# Reading a minibinder's interface with a YopX domain protein

The starting design is a 94-residue minibinder that lays two helices against a YopX protein domain-containing protein from Eubacteriales.

Target sequence, possibly one domain of the protein: MREILFKAKRIDNGEWVNGQDVYFENPKTESGEPVKHFIGNGTTIFTDEIDLSTLCQYTGLKDGNGKRIWENDIVLLREEIQNYEWKATVKFGNPNCESNWGWQLVPIEECDMNKDILLCIDMGIANCEVIGNIFDDPELLGQLINE

Starting binder sequence: SSADLIKRFYRILARGLKRRAPENEVELRLKERSPTEVEAEIRIRDVRDEDLAAHLTDSSYRFVGYMRNFFGLEVDANIYKDGDDLVVEVVARA

Folding the sequences together gives this model.
Amino acid sequence: MREILFKAKRIDNGEWVNGQDVYFENPKTESGEPVKHFIGNGTTIFTDEIDLSTLCQYTGLKDGNGKRIWENDIVLLREEIQNYEWKATVKFGNPNCESNWGWQLVPIEECDMNKDILLCIDMGIANCEVIGNIFDDPELLGQLINE
Amino acid sequence: SSADLIKRFYRILARGLKRRAPENEVELRLKERSPTEVEAEIRIRDVRDEDLAAHLTDSSYRFVGYMRNFFGLEVDANIYKDGDDLVVEVVARA
């Protein structure tokens, strides 16, 4: 059974909510109000209003602990042959400007590791652990608190 | 040893193909030609879904590229259908 799933933060409380469908409401209003977005399960019309900028798609893959791997997750990887450890964010497309498309790993620090998530995780050339995401854990991206 | 490293690559490849095709039987056969050269045949039984066959083929060639590009191995690969079976033949040399 194919699993199509999204998550995003609720506008009202900032908590993550999952759903199978994302909706928008009234893209044109006379009052100039911004377009609202919602997440639901396909059978519920009045669902949680979400911050679209936090919208993440499920990759269909799980880490070594069985945790779902989402778009914009931060993962720790250990390459299985040489045991190199590295951290990456999960993106869809061609974010590393290489010749392959799909779910990709974007290294937090430059490294010479394979960045194809299917090869790394699904084919198992690396062990993977989700350690956070870019919204909840920005400090894992190497950002320094101001001095 | 070089042969042990290459065999580990083949075991990882076979395991990855099995993870991608969990309902198919996957058989790995190894032949050590020398301490630095190992041959493998991975046979994935009864792959009738064209999209699955294409995906397994693509995944196998990506894995071969990984062996070549990141570990500097000389790798020859031949991937083909034998009846309903997908066969991945690989020879790697350190």
């Amino acid at each position: 059974m194919r699993e199509i799933l999204f998550k995003a933060k609720r506008i009202d409380n900032g908590e993550w909510v999952n759903g199978q469908d994302v909706y928008f409401e009234n893209p044109k209003t006379e009052s100039g109000e911004p377009v609202k977005h919602f997440i639901g399960n396909g059978t519920t019309i009045f669902t949680d209003e979400i911050d679209l900028s936090t919208l993440c798609q499920y990759t269909g893959l799980k880490d070594g602990n069985g945790k779902r791997i989402w778009e914009n997750d931060i993962v720790l990887l250990r390459e299985e042959i040489q045991n190199y450890e590295w951290k990456a964010t999960v993106k869809f497309g061609n974010p590393n400007c290489e010749s392959n498309w799909g779910w990709q790993l974007v290294p937090i620090e430059e490294c010479d590791m394979n960045k194809d998530i299917l090869l790394c995780i699904d084919m198992g050339i690396a062990n993977c652990e989700v350690i956070g995401n870019i919204f909840d854990d920005p400090e894992l991206l190497g950002q320094l608190i101001n001095e | 040893s070089s042969a042990d490293l290459i065999k580990r690559f083949y075991r990882i490849l076979a395991r990855g193909l099995k993870r991608r095709a969990p309902e198919n039987e996957v058989e790995l056969r190894l032949k050590e030609r020398s301490p630095t050269e190992v041959e493998a045949e991975i046979r994935i039984r009864d792959v009738r879904d064209e999209d699955l066959a294409a995906h397994l083929t693509d995944s196998s060639y990506r894995f071969v590229g990984y062996m070549r590009n990141f570990f500097g191995l000389e790798v020859d690969a031949n991937i083909y259908k034998d009846g309903d079976d997908l066969v991945v033949e690989v020879v790697a040399r350190a």

Structures and outcomes here are all computed, so each ranking reflects a model's assessment of the interface rather than an experiment.

On the binder's first helix, Arg8, Phe9 and Ile12 gather around target Ile81, and Leu17 touches target Met123. Binder Arg15 and Arg20 form salt bridges with target Glu80 and Asp122, respectively, while Arg19 hydrogen-bonds to the target backbone.

On the second helix, Arg62 pairs with target Asp116, and Phe63 and Tyr66 cover target Leu119 and Ile125. Binder Phe70 and Phe71 rest against target loops.

## 1. Position 66, aspartate

Q: What happens with aspartate in place of Tyr66, on the binder's second helix?

A: The design ranks lower than the start. Tyrosine hydrogen-bonds to target Glu79 and lies against Asn114, Leu119 and Ile125. With aspartate, the model cannot place the binder reliably. A short, negative side chain probably suits neither the acidic partner nor the hydrophobic ones.

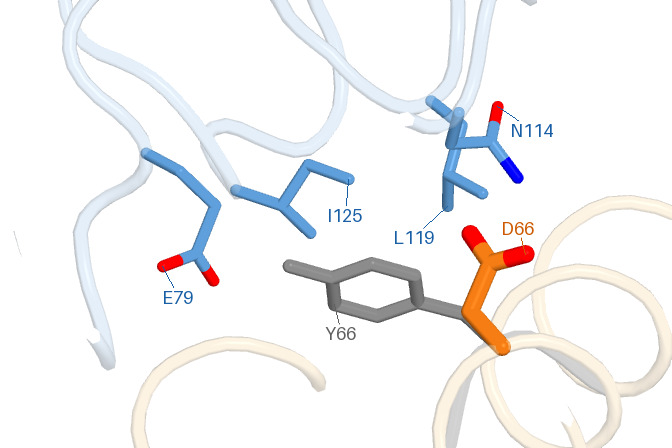
Aspartate (orange) in place of binder Tyr66 (gray), overlaid on the earlier pose, with target Glu79, Asn114, Leu119 and Ile125 (blue). Here and below, any dashes link polar atoms that lie close in one sampled model; the text goes by what most predictions agree on, which may be fewer bonds.

## 2. Position 70, glutamine

Q: How does glutamine in place of Phe70, one turn along that helix, fare?

A: It ranks higher and becomes the best design so far. Phenylalanine rests on target Met113 and Asn114, whereas glutamine hydrogen-bonds to the backbone of Asp112 and Asn114. Its amide seems to satisfy polar groups in this loop that a phenyl ring can only cover. Gln70 is carried forward.

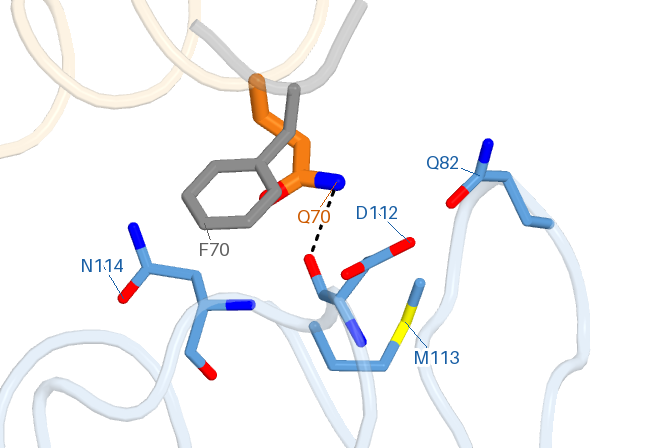
Glutamine in place of binder Phe70, with target Gln82, Asp112, Met113 and Asn114.

## 3. Position 8, tryptophan

Q: What about tryptophan in place of Arg8, on the binder's first helix?

A: By the model, binding becomes far less likely. Arginine lies along target Ile81 and hydrogen-bonds to the Glu80 backbone. Tryptophan yields no dependable pose, perhaps because its rigid rings cannot fit where the flexible chain does.

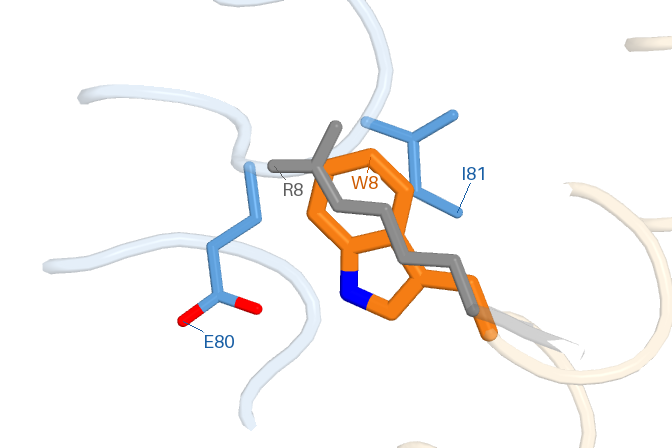
Tryptophan in place of binder Arg8, with target Glu80 and Ile81.

## 4. Position 15, tyrosine

Q: On the same helix, how does tyrosine in place of Arg15 compare?

A: It ranks far worse. Arginine makes a salt bridge with target Glu80 and a hydrogen bond to the Gly124 backbone. The tyrosine design has no trustworthy placement, so a poor fit for the bulky ring is only a possible cause.

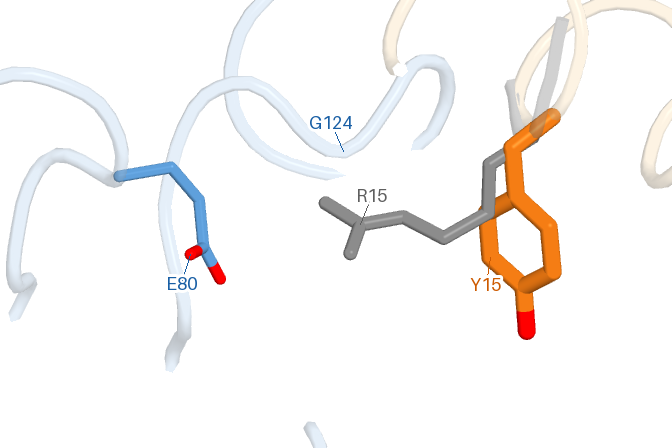
Tyrosine in place of binder Arg15, with target Glu80 and Gly124.

## 5. Position 20, histidine

Q: What follows from histidine in place of Arg20, late in the first helix?

A: The design ranks much lower. Histidine still touches target Asp122, but a hydrogen bond replaces the salt bridge. Binder Leu17 also loses target Met123, and Gln70 loses its bond to target Asn114. A shorter, mostly neutral side chain appears a poorer partner for this aspartate.

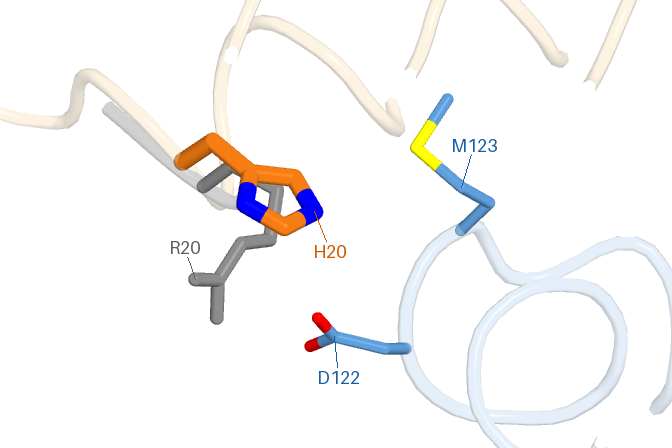
Histidine in place of binder Arg20, with target Asp122 and Met123.

## 6. Position 12, valine

Q: Where does valine in place of Ile12, on the first helix, rank?

A: Lower than the best design so far. Isoleucine spans target Ile81 and Ile125, while valine, one carbon smaller, reaches only Ile125. Bridging these two hydrophobic loop residues probably matters.

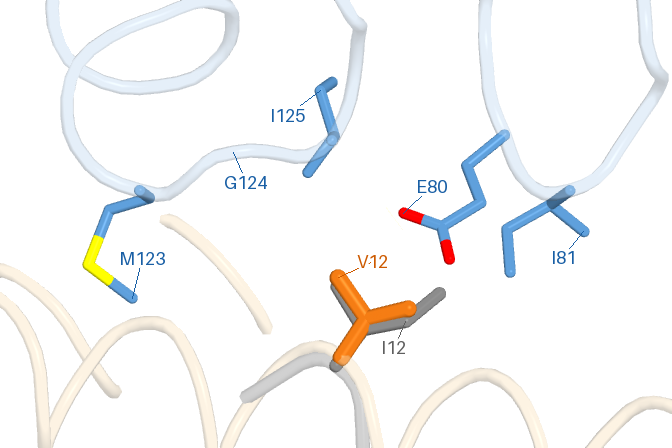
Valine in place of binder Ile12, with target Glu80, Ile81, Met123, Gly124 and Ile125.

## 7. Position 17, tryptophan

Q: What does tryptophan in place of Leu17 do on that helix?

A: It makes the design rank worse. Leucine sits against target Met123, which the larger ring only grazes. Binder His55 gains a hydrogen bond to target Asp122, but Gln70 loses its bond to target Asn114. Shape seems to count for more here than hydrophobic bulk.

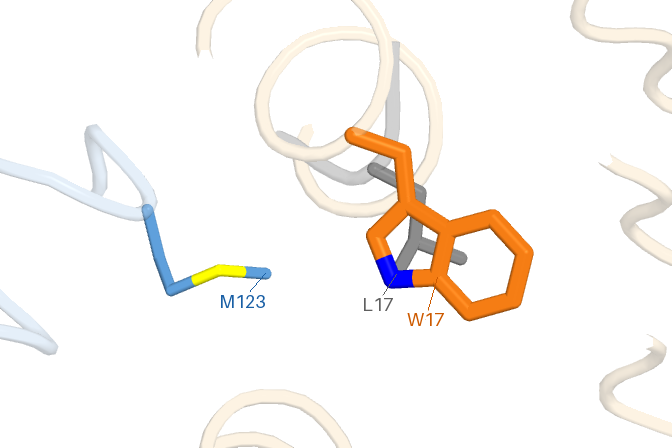
Tryptophan in place of binder Leu17, with target Met123.

## 8. Position 62, proline

Q: How does the binder fare with proline in place of Arg62, on the second helix?

A: It is less likely to bind, by the model. The salt bridge to target Asp116 disappears, and contact with Leu119 dwindles. Binder Tyr66 gains packing against target Glu79, but Arg15 loses its salt bridge and Gln70 its bond to target Asn114. Proline lacks both charge and a backbone NH, so it may also distort the helix.

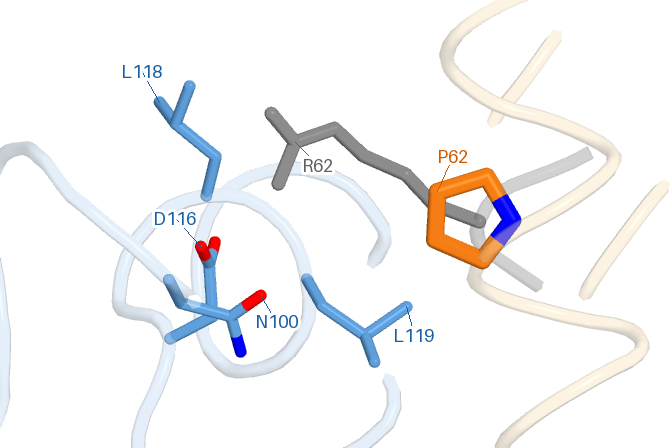
Proline in place of binder Arg62, with target Asn100, Asp116, Leu118 and Leu119.

## 9. Position 66, isoleucine

Q: What happens with isoleucine in place of the binder's Tyr66?

A: This design ranks far lower. In the best design so far, tyrosine bonds to target Glu79 and touches Asn114 and Ile125. Isoleucine leaves the pose uncertain, suggesting that hydrophobicity cannot replace the ring's reach and hydroxyl.

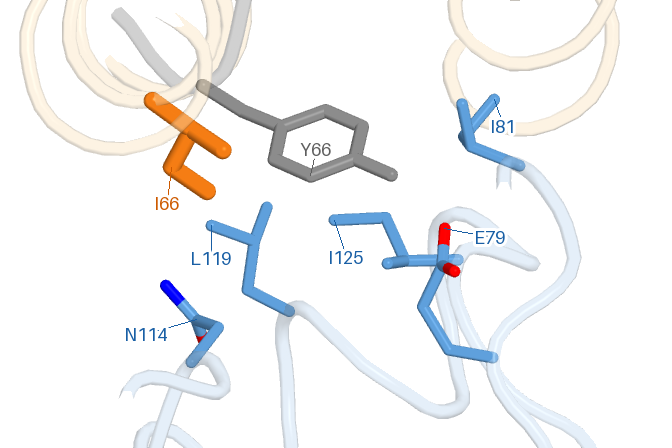
Isoleucine in place of binder Tyr66, with target Glu79, Ile81, Asn114, Leu119 and Ile125.

## 10. Position 66, arginine

Q: And with arginine in place of Tyr66?

A: The model finds binding much less likely. Arginine could in principle pair with target Glu79, but no reliable pose emerges. Its flexible chain may be a poor substitute for a flat ring against target Asn114 and Ile125.

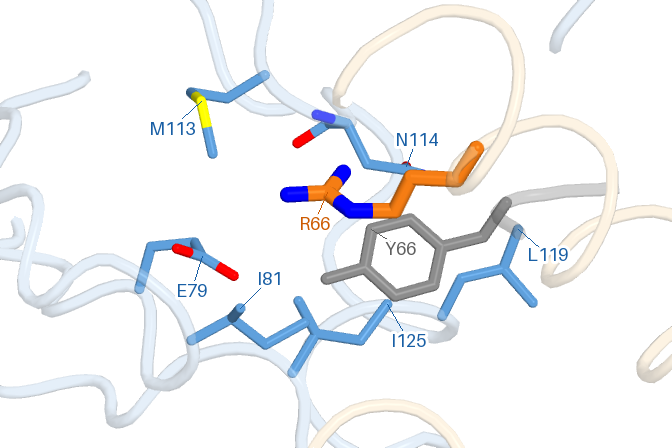
Arginine in place of binder Tyr66, with target Glu79, Ile81, Met113, Asn114, Leu119 and Ile125.

## 11. Position 66, leucine

Q: How does leucine in place of Tyr66 compare?

A: It ranks worse, so tyrosine stays. Leucine keeps contact with target Asn114 but loses Glu79 and Ile125, and binder Gln70 no longer bonds to Asn114. Together, the mutations here suggest that tyrosine works by combining a broad ring with a polar tip.

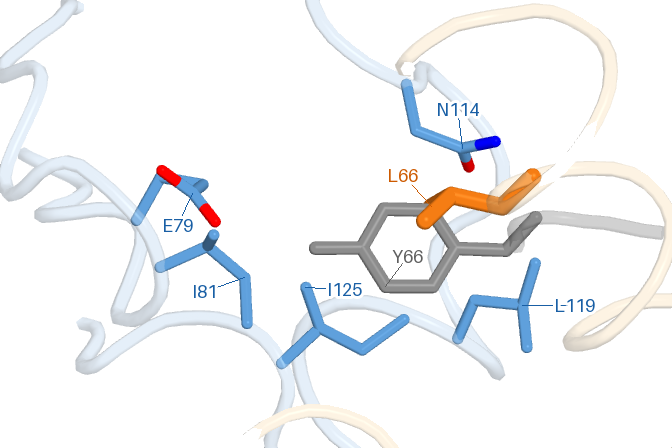
Leucine in place of binder Tyr66, with target Glu79, Ile81, Asn114, Leu119 and Ile125.

## 12. Position 13, methionine

Q: What comes of methionine in place of Leu13, on the first helix?

A: The ranking is about the same, and leucine is kept. Either side chain only brushes target Met123, which may explain the tolerance. Binder Phe63 gains contact with Met123, without evident benefit.

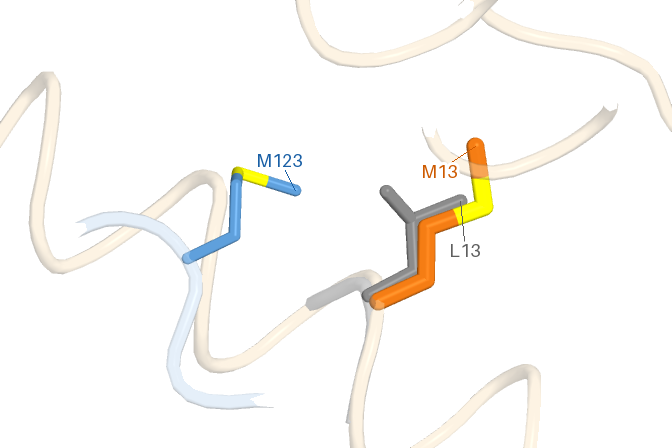
Methionine in place of binder Leu13, with target Met123.

## 13. Position 63, isoleucine

Q: What about isoleucine in place of Phe63, on the second helix?

A: The design ranks lower. Isoleucine retains target Leu119 and Ile125 and even adds Met123. However, binder Leu17 loses Met123, Arg62 loses Leu119, and Gln70 loses its bond to target Asn114. The ring may set a spacing that suits the surrounding contacts.

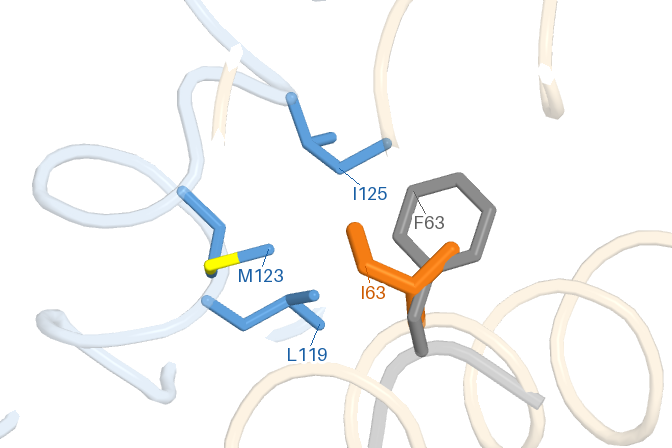
Isoleucine in place of binder Phe63, with target Leu119, Met123 and Ile125.

## 14. Position 12, leucine

Q: How does leucine in place of Ile12 fare on the first helix?

A: It ranks better, and Leu12 joins Gln70 in the best design so far. Leucine keeps target Ile81 and Ile125 and also reaches Glu80. It matches isoleucine in size but branches farther from the backbone, apparently filling a space that valine underfills.

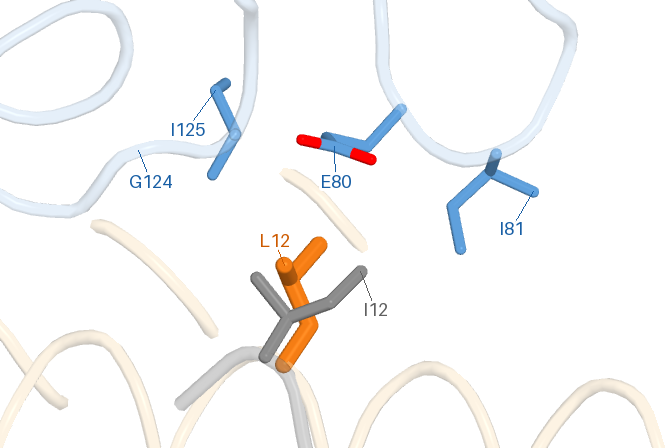
Leucine in place of binder Ile12, with target Glu80, Ile81, Gly124 and Ile125.

## 15. Position 15, asparagine

Q: What happens with asparagine in place of the binder's Arg15?

A: The design ranks about level, and arginine is retained. Asparagine gives up the links to target Glu80 and Gly124 and makes no consistent contact of its own. The contacts do not explain this tolerance, but the salt bridge appears dispensable in this design.

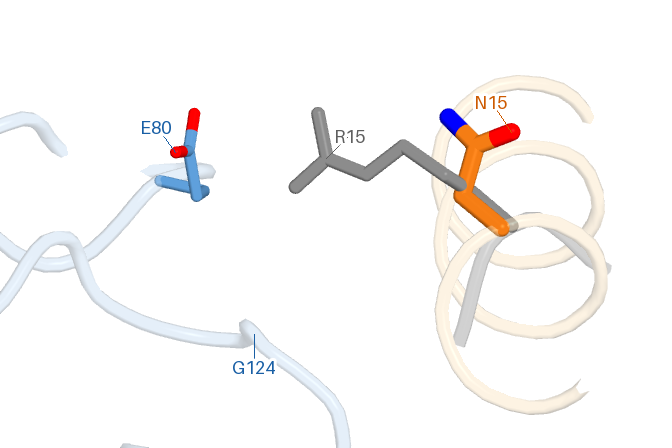
Asparagine in place of binder Arg15, with target Glu80 and Gly124.

## 16. Position 9, leucine

Q: What does leucine in place of Phe9 do on the first helix?

A: By the model, it makes binding more likely, so Leu9 is carried forward with Leu12 and Gln70. Both side chains lean on target Ile81, while binder Arg20 gains contact with target Met123. The smaller residue may let the helix settle differently, though its own contacts show no clear cause.

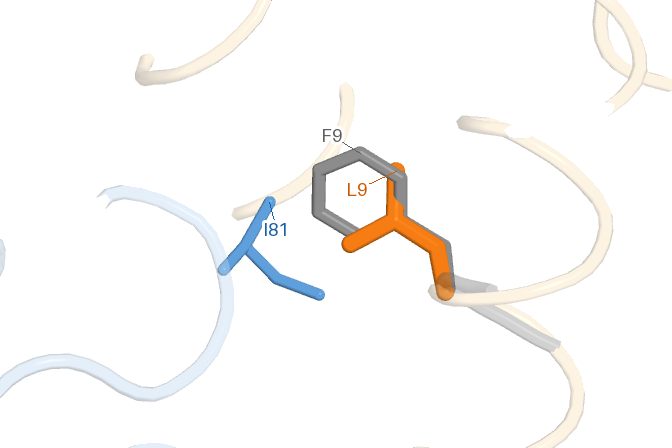
Leucine in place of binder Phe9, with target Ile81.

## 17. Position 15, isoleucine

Q: Where does isoleucine in place of the binder's Arg15 rank?

A: Far lower than the best design so far. The links to target Glu80 and Gly124 vanish with nothing lasting in exchange, and binder Tyr66 and Gln70 lose their interactions with target Asn114. Since asparagine is tolerated, albeit in a slightly different design, lost charge alone is an unlikely explanation. Bulky, more hydrophobic residues such as isoleucine and tyrosine may fit this polar spot poorly.

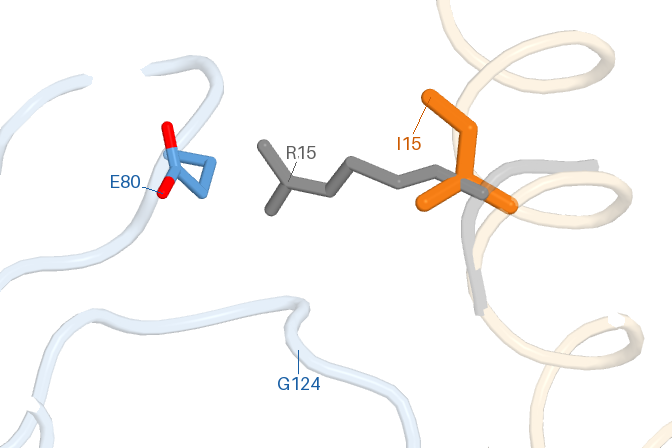
Isoleucine in place of binder Arg15, with target Glu80 and Gly124.

## What this target wants from a binder

The best design overall comes from design 16, with leucine in place of Phe9, leucine in place of Ile12 and glutamine in place of Phe70. It ranks far higher than the start, and its interface is predicted with confidence.

Final binder sequence: SSADLIKRLYRLLARGLKRRAPENEVELRLKERSPTEVEAEIRIRDVRDEDLAAHLTDSSYRFVGYMRNQFGLEVDANIYKDGDDLVVEVVARA

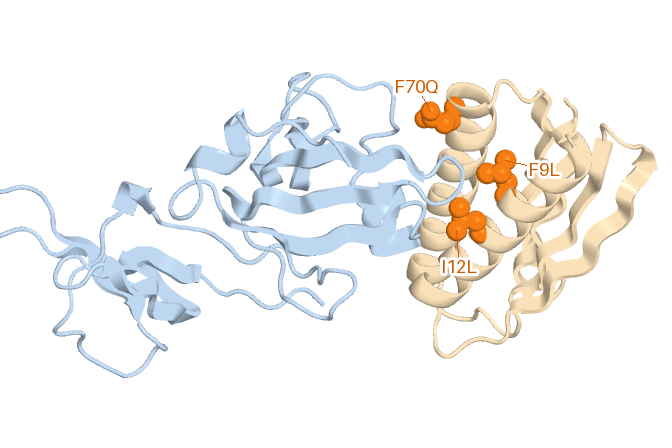
The whole final complex, with the target pale blue, the binder pale orange, and binder Leu9, Leu12 and Gln70 as orange spheres.

The predictions favor well-fitted hydrophobic side chains over target Ile81, Leu119, Met123 and Ile125: leucines at binder positions 9, 12 and 17, and phenylalanine at 63. Tyrosine at 66, which adds a hydrogen bond to target Glu79, outranks every replacement tried.

Around that patch, they favor polar residues: glutamine at 70 for the backbone of target Asp112 and Asn114, and arginines at 8, 20 and 62 beside target Ile81, Asp122 and Asp116, respectively. Position 15 accepts arginine or asparagine. Binder Arg19, Ser59 and Phe71 also touch the target, but their preferences are untested.

The predictions disfavor tryptophan at 8 or 17, valine at 12, tyrosine or isoleucine at 15, histidine at 20, proline at 62, and giving up the aromatic rings at 63 and 66.